# Side-chain changes in a minibinder against Immunity protein 41

The target was Immunity protein 41 from Ruminococcus.

Target sequence: MDIEEAKLILSDNFNVKGNTLIGIMHEYSRFPKVEFWQAYESIECLAKNKIFSRELAEQVSYCYHNFLKGCLYHFAGGDEYSLDDMPDNFDAYIERLEYIQLYFFRGFDKELDDDMFELERYG

Starting binder sequence: SFEDILEALIDLLIKFKEQGNQKGVDLVSDALDYLFEALEYYGDDDDFDYDELYDIHEKYRNQ

This is the structural model for those sequences.
């Protein structure tokens, strides 16, 4: 994934486009694993390349906030608010996105070690 | 904006606290911590009262 692709993914997600993590959760009420990893990789790409700005940070924060909200409402919202394909280990997805967001905000020089996470990359 | 996200997270914190959903409170409180940390790196809007929302967060996380 290159820098311009990563920026487009975050921007499209921020605009709730139907082929994005937040777009699919919002429009189709489904937990989209492919689009989750697409968003994760876009954040990782920008952080690794030291591409930081307030606009990008707001888009990263939007992604995390709305992902978290969707997951939490799934369990608190009863029949009126549920996601299809919700994984039993959704907490592990939250942990992954949490750490890549913090990696982005803090501007760490070191790549995160995939072995520190319960959830395998692309799982 | 960060400020819009911050207000949404505070509202969500209060709602989960009123519902007694401690898992929701804990996760939203963590998200608020991350957002306040991001503001340290990317700068504050001088026209926005972050202290009021910070105080609400501290009140609800400690109850």
């Amino acid at each position: 994934m290159d820098i311009e692709e990563a920026k487009l993914i975050l921007s499209d997600n921020f605009n709730v486009k139907g082929n994005t993590l937040i777009g699919i959760m919002h429009e189709y009420s489904r937990f989209p694993k492919v689009e989750f990893w697409q968003a994760y990789e876009s954040i990782e790409c920008l952080a690794k390349n030291k591409i930081f700005s307030r606009e990008l940070a707001e888009q990263v924060s939007y992604c995390y906030h709305n992902f978290l909200k969707g997951c939490l409402y799934h369990f608190a919202g009863g029949d009126e608010y549920s996601l299809d394909d919700m994984p039993d280990n959704f907490d592990a997805y939250i942990e992954r996105l949490e750490y890549i967001q913090l990696y982005f905000f803090r501007g760490f020089d070191k790549e995160l070690d995939d072995d520190m996470f319960e959830l395998e990359r692309y799982g | 904006s960060f400020e819009d996200i911050l207000e949404a997270l505070i509202d969500l914190l209060i709602k989960f606290k009123e519902q007694g959903n401690q898992k929701g409170v804990d996760l939203v409180s963590d998200a608020l911590d991350y957002l306040f940390e991001a503001l340290e790196y990317y700068g504050d809007d001088d026209d926005f009262d972050y202290d009021e929302l910070y105080d609400i967060h501290e009140k609800y996380r400690n109850q």

Nothing here rests on a measurement, as the structures and the effects on binding were all predicted.

Mutant 1. The binder was changed by L27Q, and predicted binding weakened. Leu27, on the binder's second helix, had rested against target Leu68 and Leu72. With glutamine there, the binder could not be placed reliably, probably because a polar amide suited that hydrophobic patch poorly.

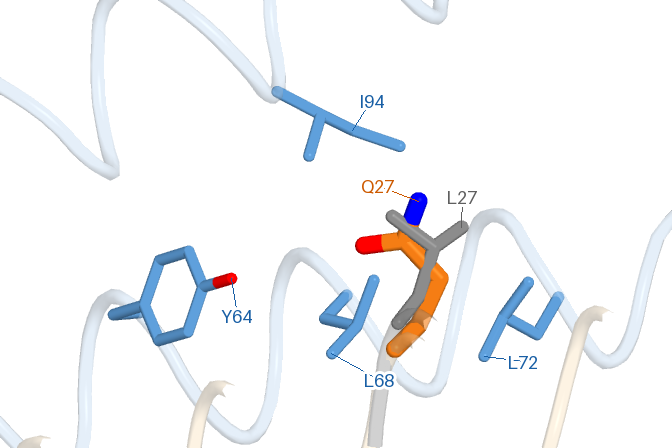
L27Q near target Tyr64, Leu68, Leu72 and Ile94, with the old side chain gray, the new one orange and target residues blue. The close-ups each come from a single predicted structure, whose polar contacts are dashed; only those that persist from model to model count as bonds in the text.

Mutant 2. For L27D with L35A, the predicted verdict was a severely impaired binder. No dependable binding arrangement emerged. Burying a carboxylate against target Leu68 and Leu72 was a likely cost, although trimming binder Leu35, which only grazed target Ser61, may have added to it.

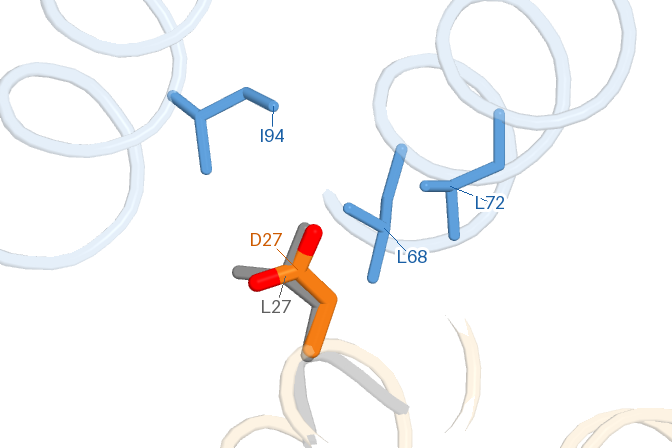
L27D overlaid on the earlier design's pose, with target Leu68, Leu72 and Ile94.

Mutant 3. Q19F was predicted to be neutral for binding. On the binder's first helix, glutamine and phenylalanine alike only brushed target Ala76. Binder Phe16 gained contact with that alanine, to no clear benefit, and the starting design stayed in place.

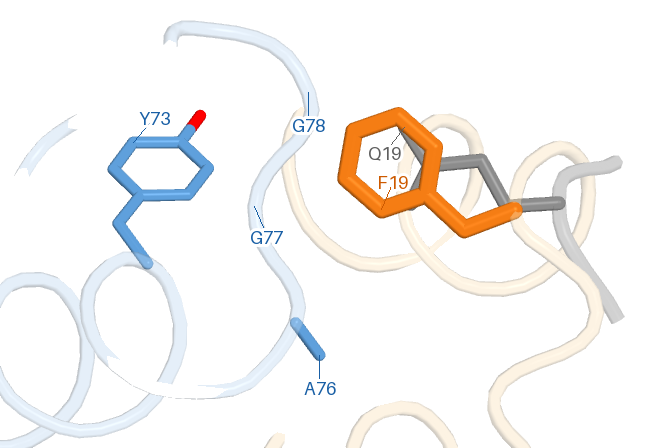
Q19F beside target Tyr73, Ala76, Gly77 and Gly78.

Mutant 4. The change was A8E, and what followed was stronger predicted binding. Ala8, on the binder's first helix, had scarcely reached target His65. The longer glutamate lay against that histidine, hydrogen-bonded to it and formed a salt bridge with target Lys69, which plausibly explained the gain. This became the best design so far.

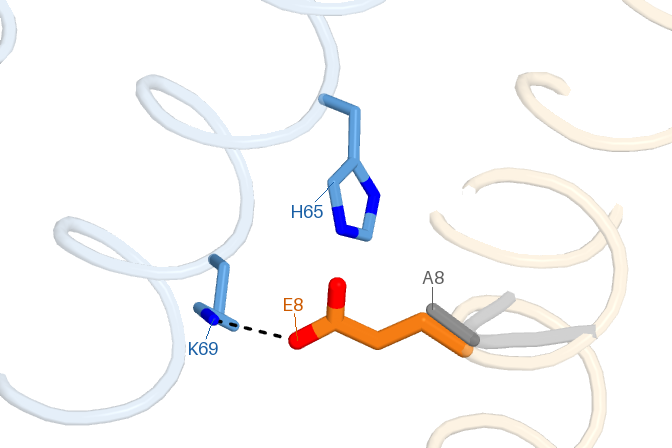
A8E with target His65 and Lys69.

Mutant 5. The verdict on I5F, L27F and Y41E together was much weaker predicted binding. Binder Ile5 had lain against target Ser61, Tyr62 and His65, binder Leu27 against target Leu68 and Ile94, and binder Tyr41 against target Phe105 and Arg106. The new complex was too uncertain to interpret, so the effects of added bulk and added charge could not be separated.

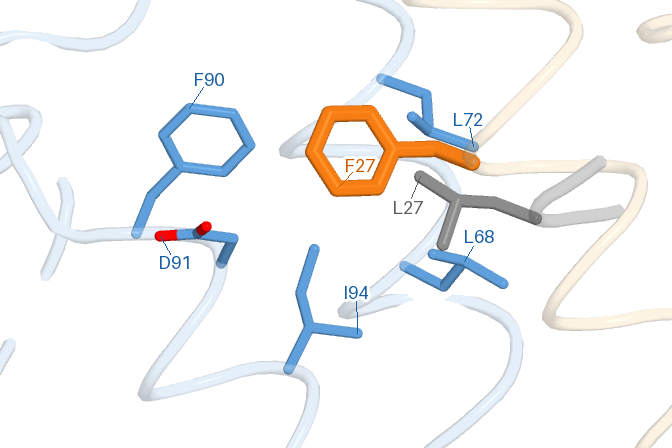
L27F among target Leu68, Leu72, Phe90, Asp91 and Ile94.

Mutant 6. E37D greatly hindered predicted binding. Glu37, on the binder's second helix, had both packed against target Arg106 and paired with its charge. Aspartate, one methylene shorter, kept only the salt bridge. Elsewhere, hydrogen bonds to target Glu58 and Glu98 and a contact with target Tyr73 were lost. Reach apparently mattered here as well as charge.

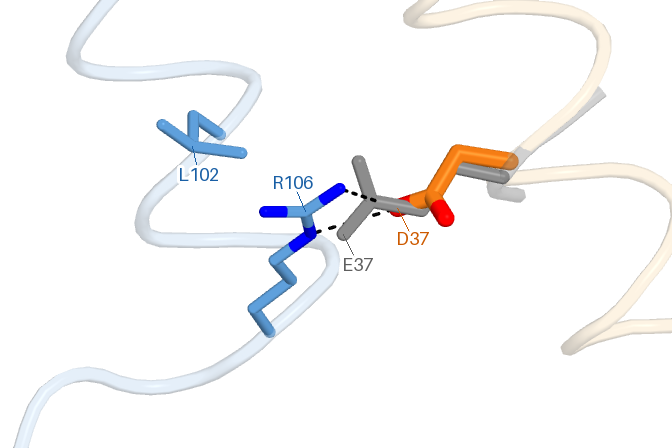
E37D beside target Leu102 and Arg106.

Mutant 7. The binder received I5M, A38V and Y41E, with no net effect on predicted binding. Binder Met5 and Val38 kept their predecessors' partners, while Glu41 held target Phe105 but let go of Arg106. Binder Phe16 and Tyr34 gained packing, whereas Phe2 lost a hydrogen bond and Glu3 its salt bridge. Gains and losses may have cancelled, and the changes were not kept.

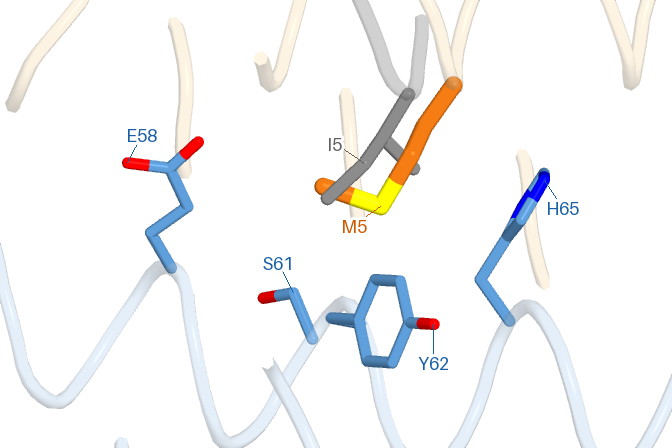
I5M with target Glu58, Ser61, Tyr62 and His65.

Mutant 8. For E3M with F16Y, the prediction was a far poorer binder. Binder Glu3 had paired with target Arg54 while sitting near the like-charged Glu58, and binder Phe16 had covered target Leu72 and Tyr73. Without a trustworthy structure of the mutant complex, neither change could be singled out.

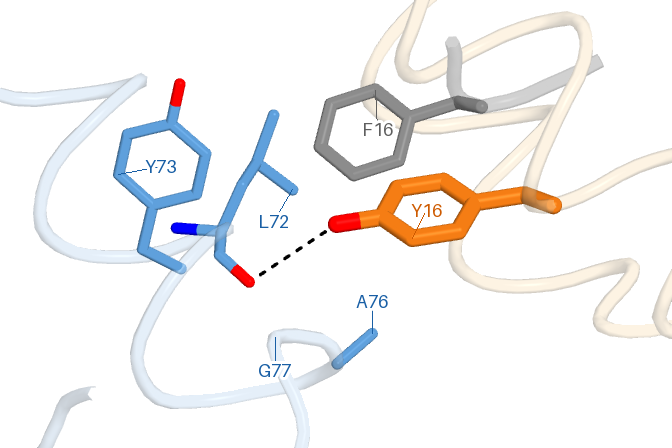
F16Y near target Leu72, Tyr73, Ala76 and Gly77.

Mutant 9. Together, F2L and L27F sharply reduced predicted binding. Binder Leu2 kept target Arg54, Ala57 and Glu58 but lost Ser61, while binder Phe27 touched target Leu72 as well as Leu68 and Ile94. Further contacts appeared elsewhere, so the contacts did not explain so large a decline.

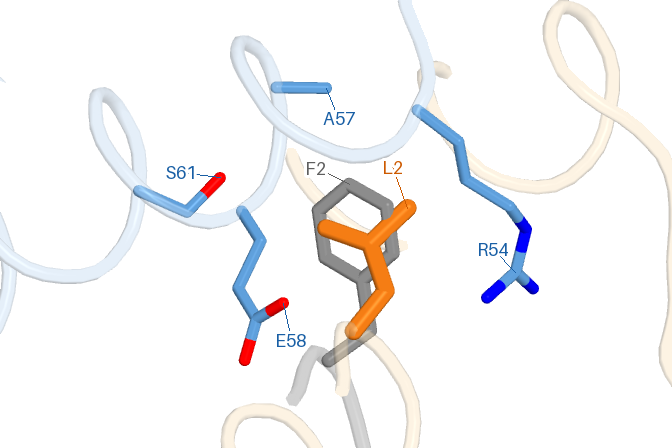
F2L against target Arg54, Ala57, Glu58 and Ser61.

Mutant 10. The binder was changed by F16I, and predicted binding stayed about level. Isoleucine retained target Leu72 but not Tyr73, and binder Glu8 lost its salt bridge and its packing against target His65. An aromatic ring at position 16 seemed dispensable, but the change was not carried forward.

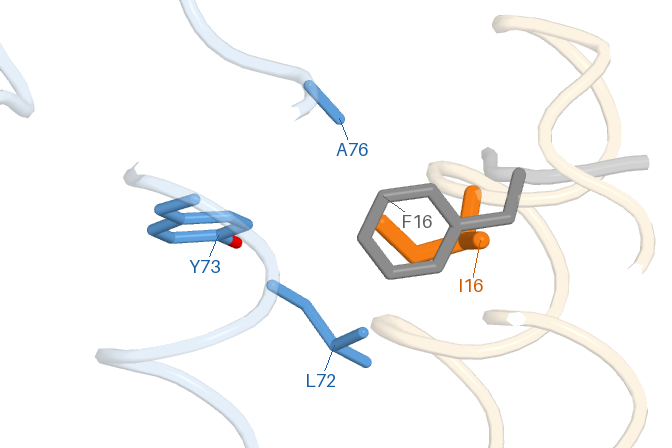
F16I with target Leu72, Tyr73 and Ala76.

Mutant 11. For F16Y, Y34Q and L35I, the predicted verdict was an improved binder. Gln34, on the binder's second helix, preserved the tyrosine's contacts with target Glu98 and Leu102 and added a hydrogen bond to target Gln101. Binder Tyr16 kept target Leu72 but lost Tyr73, and binder Ile35 only skimmed target Ser61. The extra hydrogen bond may have helped, though no mutant isolated it. All three changes joined A8E in the best design so far.

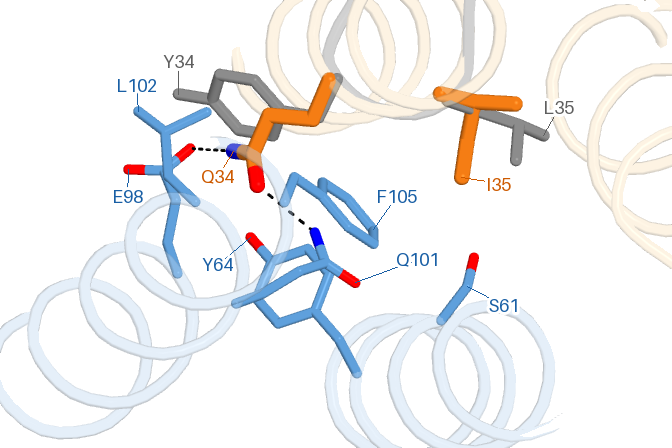
Y34Q and L35I with target Ser61, Tyr64, Glu98, Gln101, Leu102 and Phe105.

Mutant 12. E8L with L27R hindered predicted binding severely, leaving no convincing placement on the target. Leucine could not reproduce binder Glu8's polar bonds to target His65 and Lys69, and arginine brought a charge to the position facing target Leu68 and Ile94. Either could have been costly.

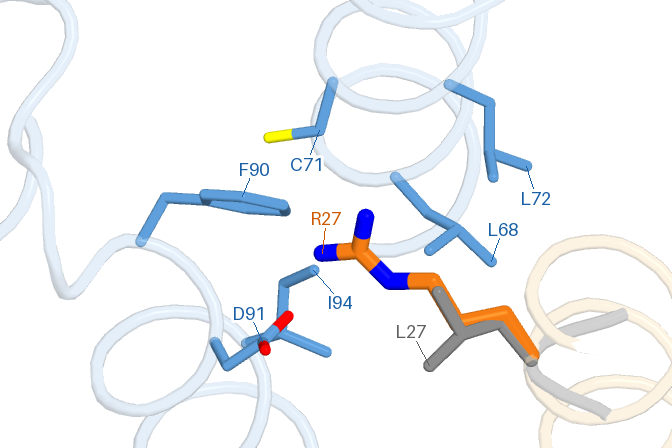
L27R overlaid on the earlier design's pose, near target Leu68, Leu72, Asp91 and Ile94.

Mutant 13. The changes were E8W and Q34E, and a large loss of predicted binding followed. The binder's position was uncertain, but chemistry suggested two causes. Tryptophan could not pair with the charge of target Lys69, and binder Glu34 would set an acid beside target Glu98, where glutamine had made a hydrogen bond.

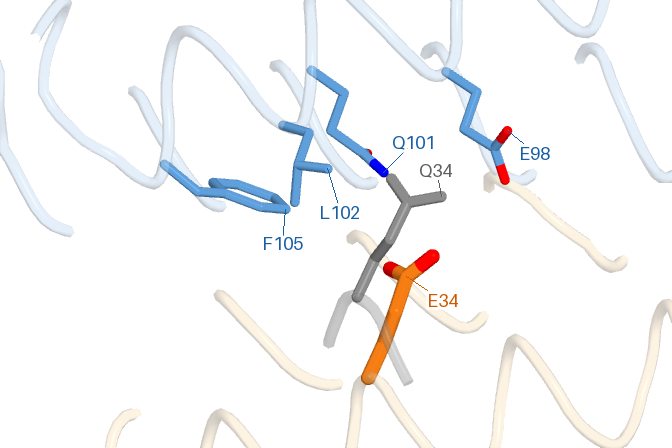
Q34E overlaid on the earlier design's pose, with target Glu98, Gln101, Leu102 and Phe105.

Mutant 14. The verdict on I5M with D30R was better predicted binding. Asp30, on the binder's second helix, had sat close to target Glu98, and arginine turned that pairing of like charges into a salt bridge. Binder Met5 reached target Tyr62 in addition to Ser61 and His65, and the backbone of binder Ser1 gained a hydrogen bond to target Glu58. Charge reversal was an appealing explanation, but neither change was tested alone. Both entered the best design so far.

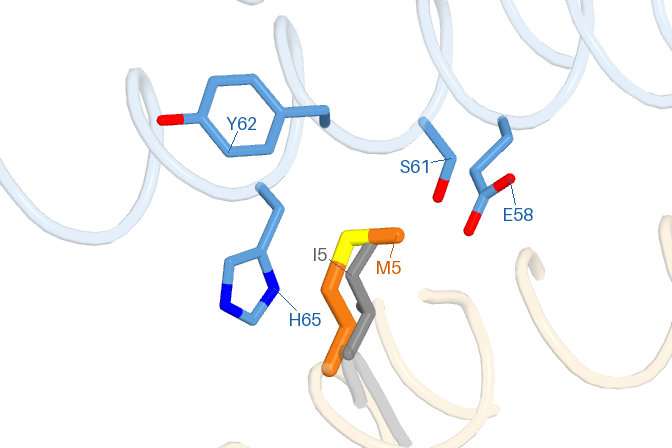
I5M alongside target Glu58, Ser61, Tyr62 and His65.

Mutant 15. S29A, I35L and D46F together hindered predicted binding. Binder positions 29 and 46 had no lasting target contact before or after, and position 35 remained at the fringe of target Ser61. The effect was perhaps indirect, since binder Glu3 and Gly43 both lost their bonds to target Arg54, and binder Phe2 came away from target Ser61.

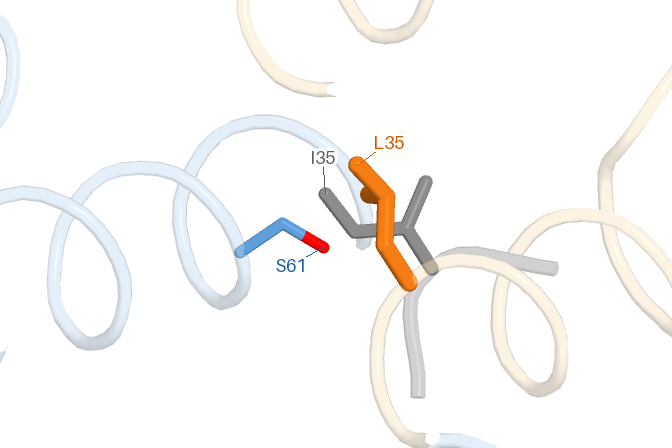
I35L near target Ser61.

Mutant 16. The binder was changed by Y42S and D46F, and predicted binding fell steeply. Tyr42, at the end of the binder's second helix, had nestled among target Phe52, Ser53, Arg54, Ala57 and Phe105. The small serine retained only Arg54, which Phe46 in the binder's loop hardly reached, and backbone hydrogen bonds to that arginine disappeared. Loss of the tyrosine ring was a likely cause, though D46F had also featured in the previous decline.

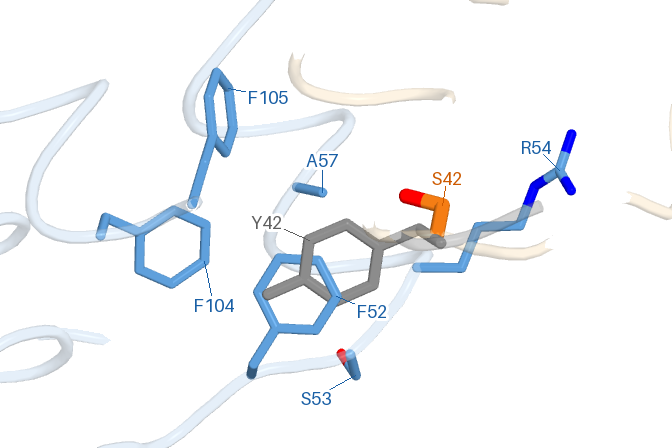
Y42S among target Phe52, Ser53, Arg54, Ala57, Phe104 and Phe105.

Mutant 17. For E8W with E37D, the prediction was a greatly impaired binder, with no reliable structure for the complex. The pair removed the carboxylate that had engaged target His65 and Lys69, and repeated the shortening opposite target Arg106 that had already been costly alone.

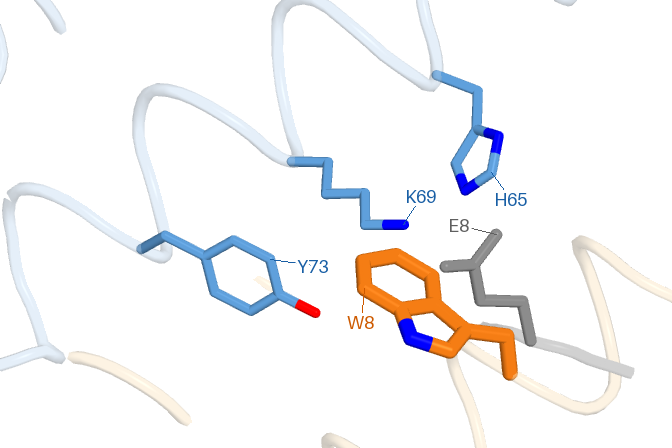
E8W with target His65, Lys69 and Tyr73.

Mutant 18. F2Y with A38V weakened predicted binding. Binder Tyr2 hydrogen-bonded to target Ser61 and the backbone of Ala57 and Glu58, and binder Val38 stayed against target Phe105. However, some packing against target Ala57, Leu102 and Arg106 was lost, along with binder Glu3's salt bridge. The new hydrogen bonds apparently did not compensate, and neither change was kept.

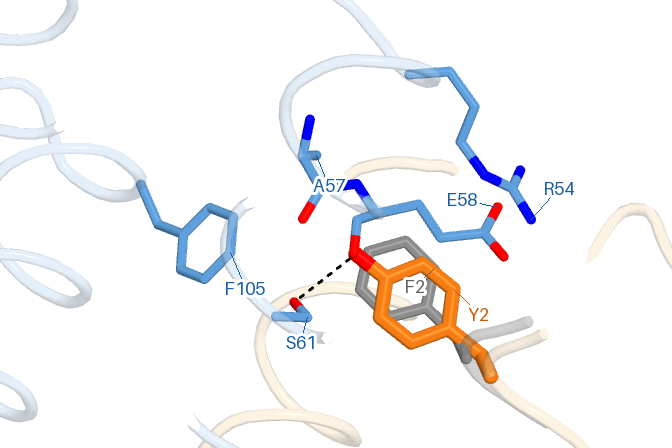
F2Y beside target Arg54, Ala57, Glu58, Ser61 and Phe105.

The best design overall was mutant 14, carrying I5M, A8E, F16Y, D30R, Y34Q and L35I. It was predicted to bind far better than the starting design, and its interface was modelled with confidence.

Final binder sequence: SFEDMLEELIDLLIKYKEQGNQKGVDLVSRALDQIFEALEYYGDDDDFDYDELYDIHEKYRNQ

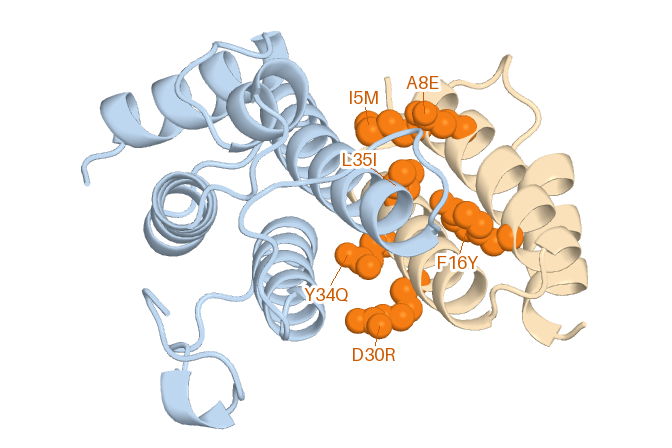
The whole final complex, with the target pale blue, the binder pale orange and side chains that differ from the start as orange spheres.

Against this target, the predictions favored two helices combining hydrophobic packing with well-matched polar partners. The packing came from binder Phe2 near target Ala57 and Ser61, binder Leu27 on target Leu68, Leu72 and Ile94, and binder Tyr42 between target Phe52 and Phe105. There was some latitude at binder position 5, which accepted isoleucine or methionine, and at 16, where phenylalanine, isoleucine and, in one combination, tyrosine all covered target Leu72.

Among polar residues, the clearest predicted preferences were for glutamate at binder position 8, facing target His65 and Lys69, and at 37, long enough to lie against target Arg106. Around target Glu98, the favored design carried a positive side chain at binder position 30 and a neutral amide at 34, though each arrived with other changes.

The predictions argued against glutamine at binder position 27, where every mutant lacking leucine fared worse, and against shortening Glu37. Less certainly, because the changes came in combinations, they disfavored replacing binder Phe2, Glu8 or Tyr42, or placing an acid at position 34. Extra contacts alone did not guarantee better predicted binding.